Interviewer: How does a small helical protein grip a surface where exposed aromatic rings lie among charged side chains? That is the problem posed by this bacterial L,D-TPase catalytic domain-containing protein.

The target sequence is MLGALLGLFVASAAHASGTTHADKVVVIKGENLLLLLHNGKILKSYKVAVGRNPGRRVRRGDNRTPEGNYVIDRRNPRSGFYKALHISYPNASDIRMAKKLGVSPGGEVLIHGLPEGFEDLGASHADFNWTRGCIAVSNEEMDEIWDLVADGTPVRILP

The starting 63-residue minibinder is MTEKERKRFIKEFEEAKEEALSEEDKEEIQKIIQQVENGMPKKEAKLVLEIVKLKLFVDKMMQ

Co-folded model of the target and the binder:
């Protein structure tokens, strides 16, 4: 424990040499792409499946993936979709839009893996947008994202 | 794909269509059945069937 203070100086610079964590997640729906960024540089890139219906989510059940600025605010290591990171949908803008339209914005927008029984799809799952608005990756990719993305990490979801 | 395999895929898609919760999904699956009848490659039919099953699984989870 006493060596930890000396390691703190080195760990600030050298911890990046061990495992570089993402400081931002960018989802580009039109490209079916999820990027992990660190200091503006792409750390990882994944092909993703998003909501079955194109366009910005505006209400519960519209099968659309939201667009805007969010954070990873919680996670579930034993999801029905393997592992899941929760996106802070709805944000204030989403809530205002839903109120204007007189609808519920819904919730439970996740980055997640594949359910049991569908693991053999591997990366091919993302050849189709099959979710109800969540952002899906393979289970191997989900393990990487899980390890590289901390709670509190900003998420930008673009068209 | 052989004619036996084609019939087997069509049976699987018909079962998925019966299981679908919405008329929109039933109609989409019916279009897929016609593509299988019209010579969809085996690799594609297998992948599309798994995606249809995945969509139905998700719909049941969210019901």
């Amino acid at each position: 424990m006493l060596g930890a203070l000396l390691g703190l100086f080195v760990a600030s610079a050298a911890h990046a040499s061990g495992t570089t964590h993402a400081d931002k997640v960018v989802v580009i729906k039109g490209e079916n792409l999820l990027l992990l960024l660190h200091n503006g540089k792409i750390l990882k890139s994944y092909k993703v499946a998003v909501g079955r219906n194109p366009g910005r989510r505006v209400r519960r059940g519209d099968n659309r993936t939201p667009e805007g600025n969010y954070v990873i605010d919680r996670r579930n290591p034993r999801s029905g979709f393997y592992k899941a990171l929760h996106i802070s949908y709805p944000n204030a803008s989403d809530i205002r839009m839903a109120k204007k339209l007189g609808v519920s914005p819904g919730g439970e927008v996740l980055i997640h893996g594949l359910p049991e029984g569908f693991e053999d799809l591997g990366a091919s799952h993302a050849d189709f947008n099959w979710t109800r608005g969540c952002i899906a990756v393979s289970n191997e990719e989900m393990d990487e994202i899980w390890d590289l993305v901390a709670d509190g990490t900003p998420v930008r979801i673009l068209p | 794909m052989t004619e036996k395999e084609r019939k087997r895929f069509i049976k699987e898609f018909e079962e998925a269509k019966e299981e679908a919760l919405s008329e929109e999904d039933k109609e989409e699956i019916q279009k897929i059945i016609q593509q299988v009848e019209n010579g969809m490659p085996k690799k594609e039919a297998k992948l599309v069937l798994e995606i249809v099953k995945l969509k139905l699984f998700v719909d049941k989870m969210m019901q």

Designer: It has to cover the rings while accommodating the charges. The binder lays its third helix across the target's Phe81, Phe118, Phe128 and Trp130, with Arg52 and Arg132 nearby. Every structure and outcome here is computed, with nothing measured in a laboratory. Each design is compared with the reference, the best one so far.

Interviewer: Take K55E with M62K. The binder's Lys55 lies against target Trp130, close to the like-charged Arg52, and its Met62 touches target Arg132.

Designer: The pair is predicted to be strongly deleterious, and no reliable pose emerges. Lys62 may be repelled by Arg132, or Glu55 may cover Trp130 poorly.

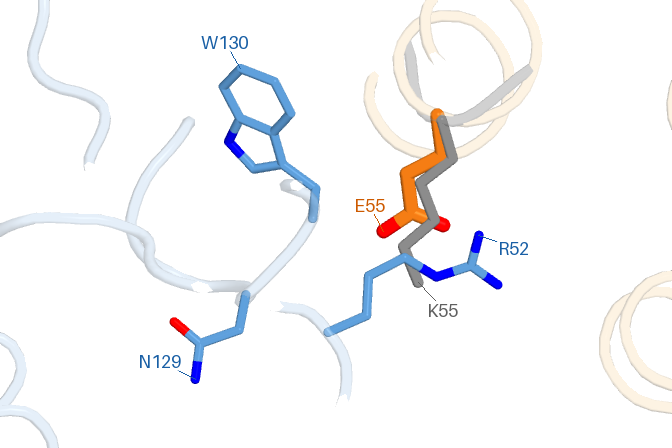
K55E on the earlier pose near target Arg52 and Trp130, with the old side chain gray, the new one orange and target residues blue. Only one of the repeated predictions is pictured each time, with dashes for its possible hydrogen bonds; the discussion ignores those that don't recur across predictions.

Interviewer: What about F57H and M62F? Binder Phe57 rests on target Pro115 and Phe118, and Met62 on Arg132.

Designer: This design ranks higher and becomes the reference. His57 keeps the same partners, while Phe62 reaches target Phe81 as well as Arg132. The added aromatic contact may help, though either edit could be responsible.

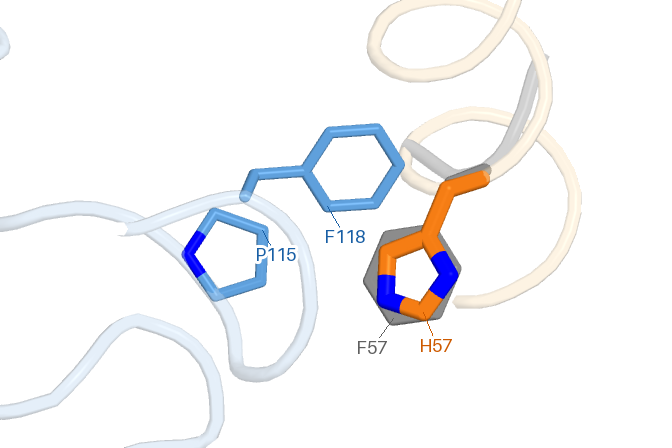
F57H beside target Pro115 and Phe118.

Interviewer: D25M comes with F62M. Asp25, on the binder's second helix, forms a salt bridge with target Arg52, and Phe62 spans target Phe81 and Arg132.

Designer: Together they are predicted to be neutral, so the reference stays. Met25 only grazes Arg52, and Met62 loses Phe81. Neither lost contact seems essential, unless the edits offset each other.

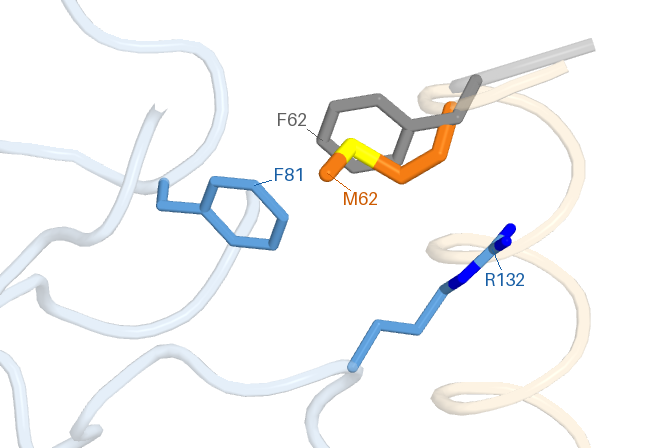
F62M beside target Phe81 and Arg132.

Interviewer: And H57L with D59Q? Binder His57 sits on target Pro115 and Phe118, while Asp59 pairs with target Arg52 and Arg132.

Designer: That is predicted to bind far worse, with no dependable placement. Neutral glutamine cannot balance the arginines' charge, a plausible cause, although losing the ring at 57 may also matter.

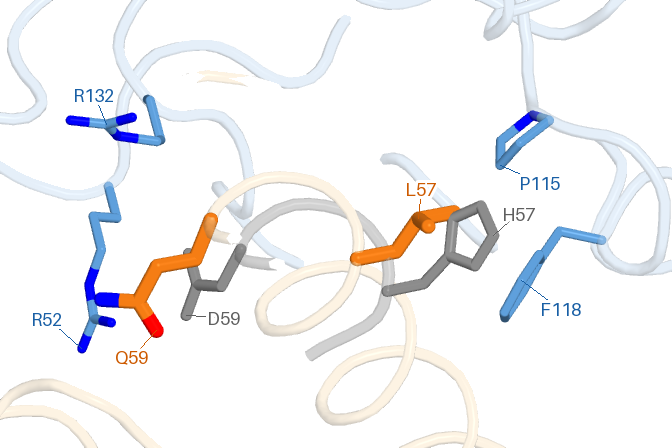
H57L and D59Q with target Arg52, Pro115, Phe118 and Arg132.

Interviewer: How do E44A and E50K fare? Binder Glu44 has no lasting target contact, and Glu50 just brushes target Phe118 and Leu121.

Designer: They are predicted to be beneficial, and both are carried forward. Ala44 still makes no steady contact. Lys50 lies along Phe118 and Leu121, hydrogen-bonds to the backbone of target Gly117 and forms a salt bridge with target Asp120. Replacing a negative charge with a positive one near that aspartate probably explains the gain, though the edit is not isolated.

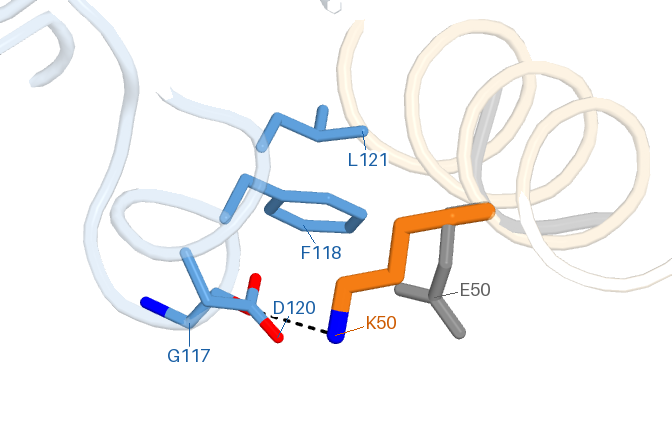
E50K among target Gly117, Phe118, Asp120 and Leu121.

Interviewer: Consider K50E and L54V. Binder Lys50 has those contacts around target Asp120, and Leu54 nestles among target Pro115, Phe118 and Trp130.

Designer: The design ranks much lower and has no trustworthy pose. Earlier references docked with Glu50, so suspicion falls on valine, which may be too short to fill the space leucine occupies.

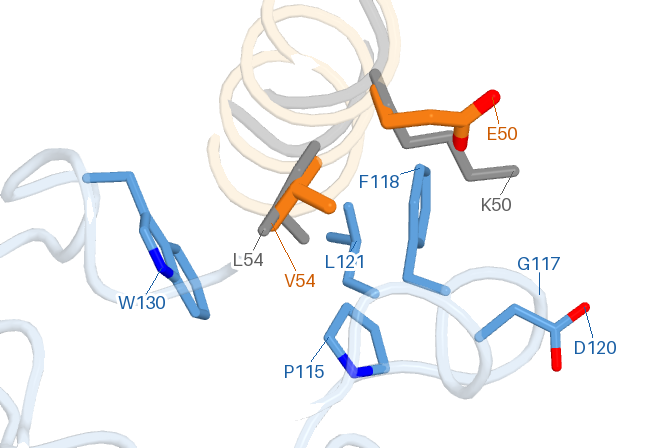
L54V and K50E near target Pro115, Phe118, Asp120 and Trp130.

Interviewer: What of D25E with L54F? Binder Asp25 pairs with target Arg52, and Leu54 meets target Pro115, Phe118 and Trp130.

Designer: They are predicted to be highly damaging. Glu25 finds no steady partner. Phe54 additionally reaches target Leu121, His125 and Phe128, but the binder shifts: its Leu47 leaves Phe128, and its Ile51 leaves Leu121 and His125. The ring seems to displace its neighbors.

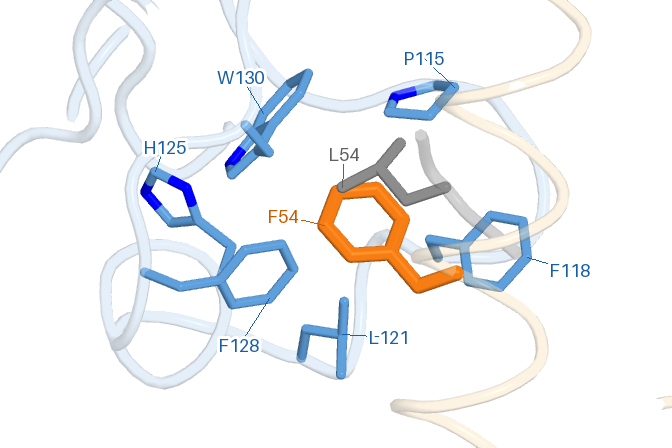
L54F among target Phe118, Leu121, His125, Phe128 and Trp130.

Interviewer: Suppose L54F comes with I51T. Binder Leu54 is in that same hollow, and Ile51 touches target Leu121, His125, Phe128 and Trp130.

Designer: Predicted binding is far worse. The smaller, polar Thr51 only skims target Leu121 and Ser124, while Phe54 spreads into isoleucine's territory. The pose moves, and despite some new contacts, binder Asp25, Leu47 and Lys53 lose theirs. Shrinking a neighbor apparently fails to accommodate the ring.

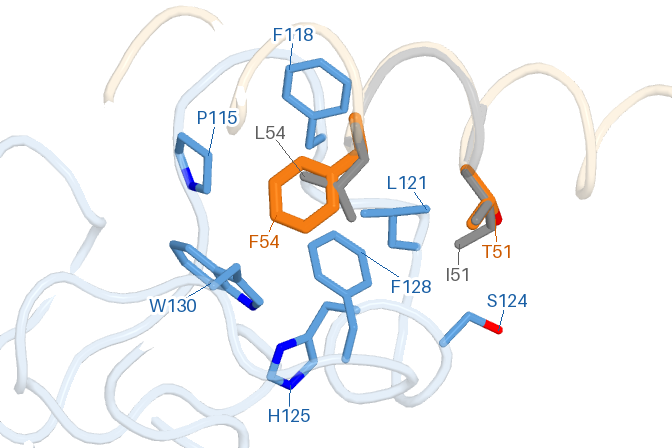
L54F and I51T near target Leu121, His125, Phe128 and Trp130, with the old binder laid onto the new pose.

Interviewer: How about K50R and L54A? Binder Lys50 engages target Gly117 and Asp120, and Leu54 covers target Phe118 and Trp130.

Designer: This is predicted to be severely deleterious, leaving the pose uncertain. Arginine preserves the charge, so the likelier cause is alanine leaving a gap between the target's rings.

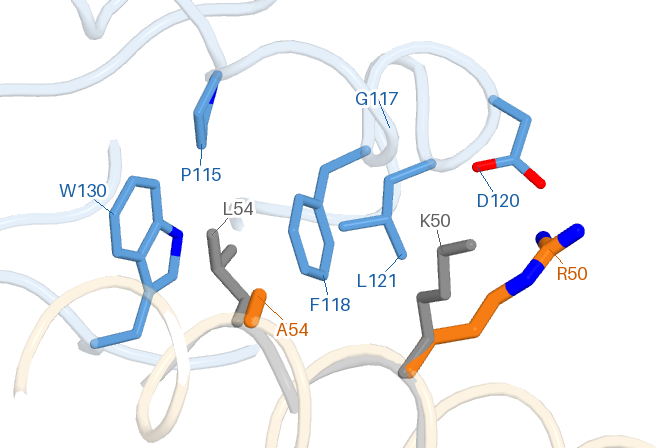
K50R and L54A on the earlier pose near target Phe118, Asp120 and Trp130.

Interviewer: Take I51V with K53D. Binder Ile51 spans target Leu121, His125, Phe128 and Trp130, and Lys53 leans on target Phe118.

Designer: It ranks lower. Val51 retains only Phe128, and Asp53 hardly reaches Phe118. Binder Asp59 also loses its bridge to target Arg52. Both shorter side chains probably leave hydrophobic surface uncovered.

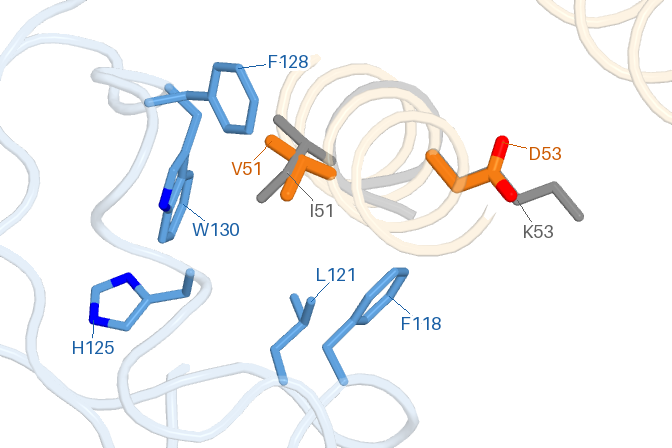
I51V and K53D with target Phe118, Leu121, His125, Phe128 and Trp130.

Interviewer: And H57S with F62Q? Binder His57 contacts target Pro115 and Phe118, and Phe62 contacts target Phe81 and Arg132.

Designer: That design is predicted to bind worse. Ser57 loses Pro115, and Gln62 loses Phe81. Methionine at 62 also lost Phe81 without an overall penalty, so serine's small size or glutamine's polarity may be the difference.

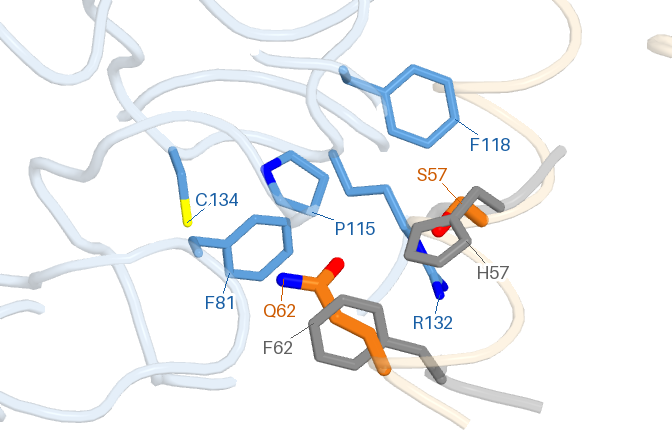
F62Q and H57S near target Phe81, Pro115, Phe118 and Arg132.

Interviewer: What happens with D25M and V48I? Binder Asp25 bridges to target Arg52, and Val48 touches target Phe128.

Designer: They are predicted to be advantageous, making this the reference. Met25 has only glancing contact with Arg52, and Ile48 stays on Phe128. Isoleucine may cover that ring more fully, but the contacts do not clearly explain the gain.

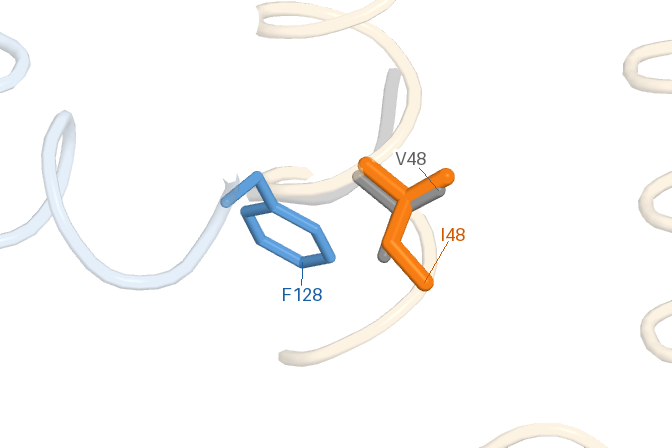
V48I against target Phe128.

Interviewer: Consider K50Y and L54V. Binder Lys50 pairs with target Asp120, and Leu54 sits among target Pro115, Phe118 and Trp130.

Designer: The result ranks far lower, without a convincing pose. Tyrosine cannot form the salt bridge, and valine may again underfill the hollow.

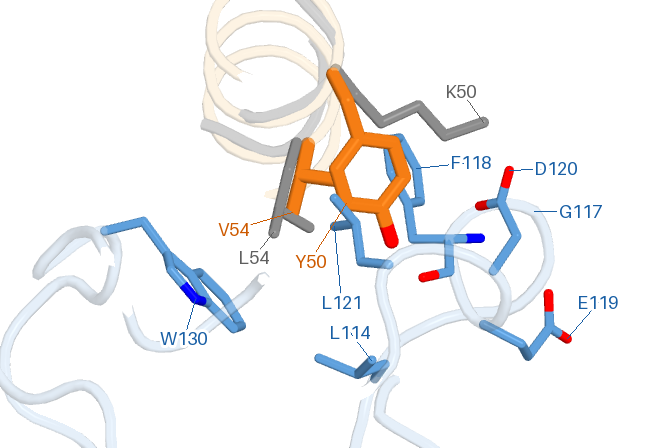
K50Y and L54V on the earlier pose near target Phe118, Asp120 and Trp130.

Interviewer: What about V58W and D59W? Binder Val58 fits against target Phe81, Trp130 and Arg132, and Asp59 links target Arg52 and Arg132.

Designer: These are predicted to be very damaging, and no credible complex forms. Adjacent tryptophans probably crowd the interface, and the arginines lose their negative partner.

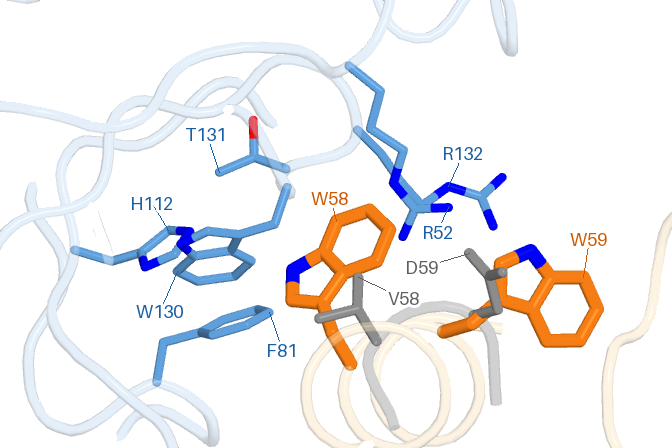
V58W and D59W on the earlier pose near target Arg52, Phe81, Trp130 and Arg132.

Interviewer: How do L47K and K55Q do? Binder Leu47 touches target Ser124 and Phe128. Lys55 now lies along target Trp130 and Arg52, with a backbone hydrogen bond to the latter.

Designer: They are predicted to bind much worse. Lys47 gains a salt bridge with target Asp127 but gives up leucine's packing, and Gln55 keeps only Trp130. An exposed ion pair seems a poor exchange for those contacts.

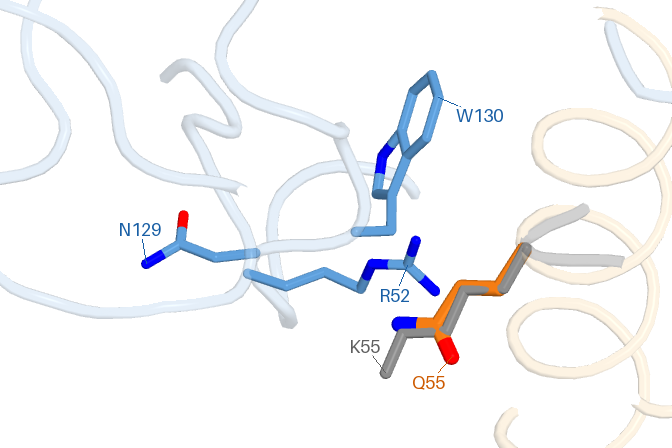
K55Q beside target Arg52 and Trp130.

Interviewer: Take L54F and K55I. Binder Leu54 contacts target Pro115, Phe118 and Trp130, and Lys55 contacts target Arg52 and Trp130.

Designer: The combination is predicted to be strongly deleterious, with no settled pose. Phenylalanine may crowd the site as before, and isoleucine lacks lysine's reach and hydrogen-bonding tip.

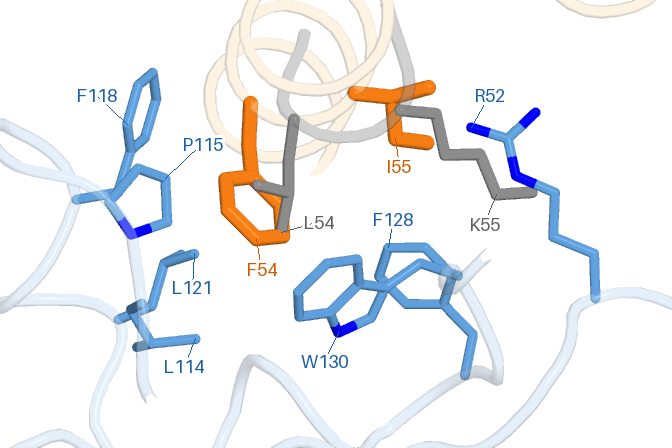
L54F and K55I near target Arg52, Pro115, Phe118 and Trp130.

Interviewer: And K55Q with V58L? Binder Lys55 hydrogen-bonds to target Arg52, while Val58 meets target Phe81, Trp130 and Arg132.

Designer: It ranks far lower. Both new residues keep their packing partners, but the hydrogen bond disappears and binder Met61 loses target Gly80. The missing bond or leucine's bulk may contribute, though such modest changes hardly explain so large a drop.

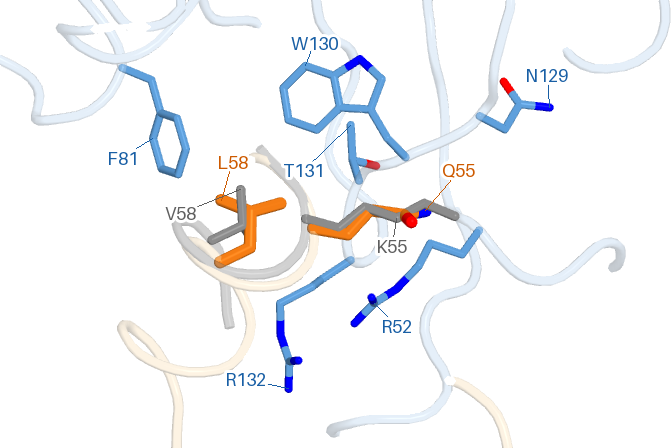
V58L and K55Q with target Arg52, Phe81, Trp130 and Arg132.

Interviewer: Which design is best overall?

Designer: The one carrying D25M, E44A, V48I, E50K, F57H and M62F. It ranks far higher than the start, and its interface is predicted with confidence.

Its sequence is MTEKERKRFIKEFEEAKEEALSEEMKEEIQKIIQQVENGMPKKAAKLILKIVKLKLHVDKMFQ

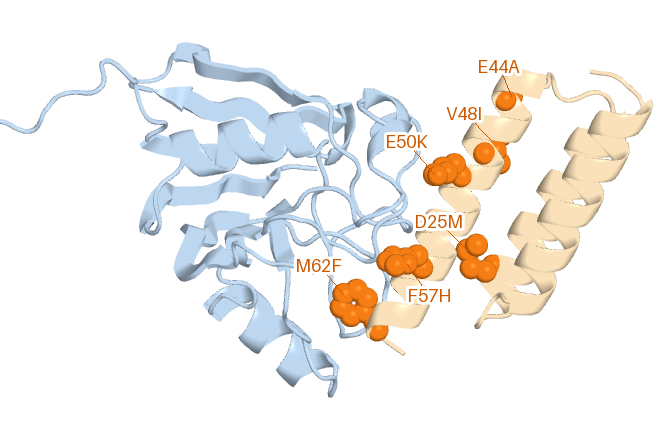
The final complex, with the target pale blue, the binder pale orange and side chains differing from the start as orange spheres.

Interviewer: So what does this target want from a binder?

Designer: The predictions favor one helix with closely fitted hydrophobic side chains at its center. Binder Ile51 and Leu54 cover the target patch formed by Phe118, Leu121, Phe128 and Trp130. Leu47 and Ile48 flank target Phe128, and a compact Val58 sits between target Phe81 and Trp130. A ring at binder position 57 suits target Pro115 and Phe118, while phenylalanine or methionine serves at 62.

Around that core, they favor binder Lys50 facing target Asp120, Lys55 along target Trp130 and Arg52, and Asp59 between target Arg52 and Arg132. The salt bridge from binder position 25 appears dispensable.

Because the edits come in pairs, lessons about single positions are inferences. Still, the predictions argue against shrinking binder residue 51, making 54 either smaller or larger, enlarging 58, replacing Lys55 or removing the charge at 59. Extra contacts appear to be of little use when they push the helix out of place.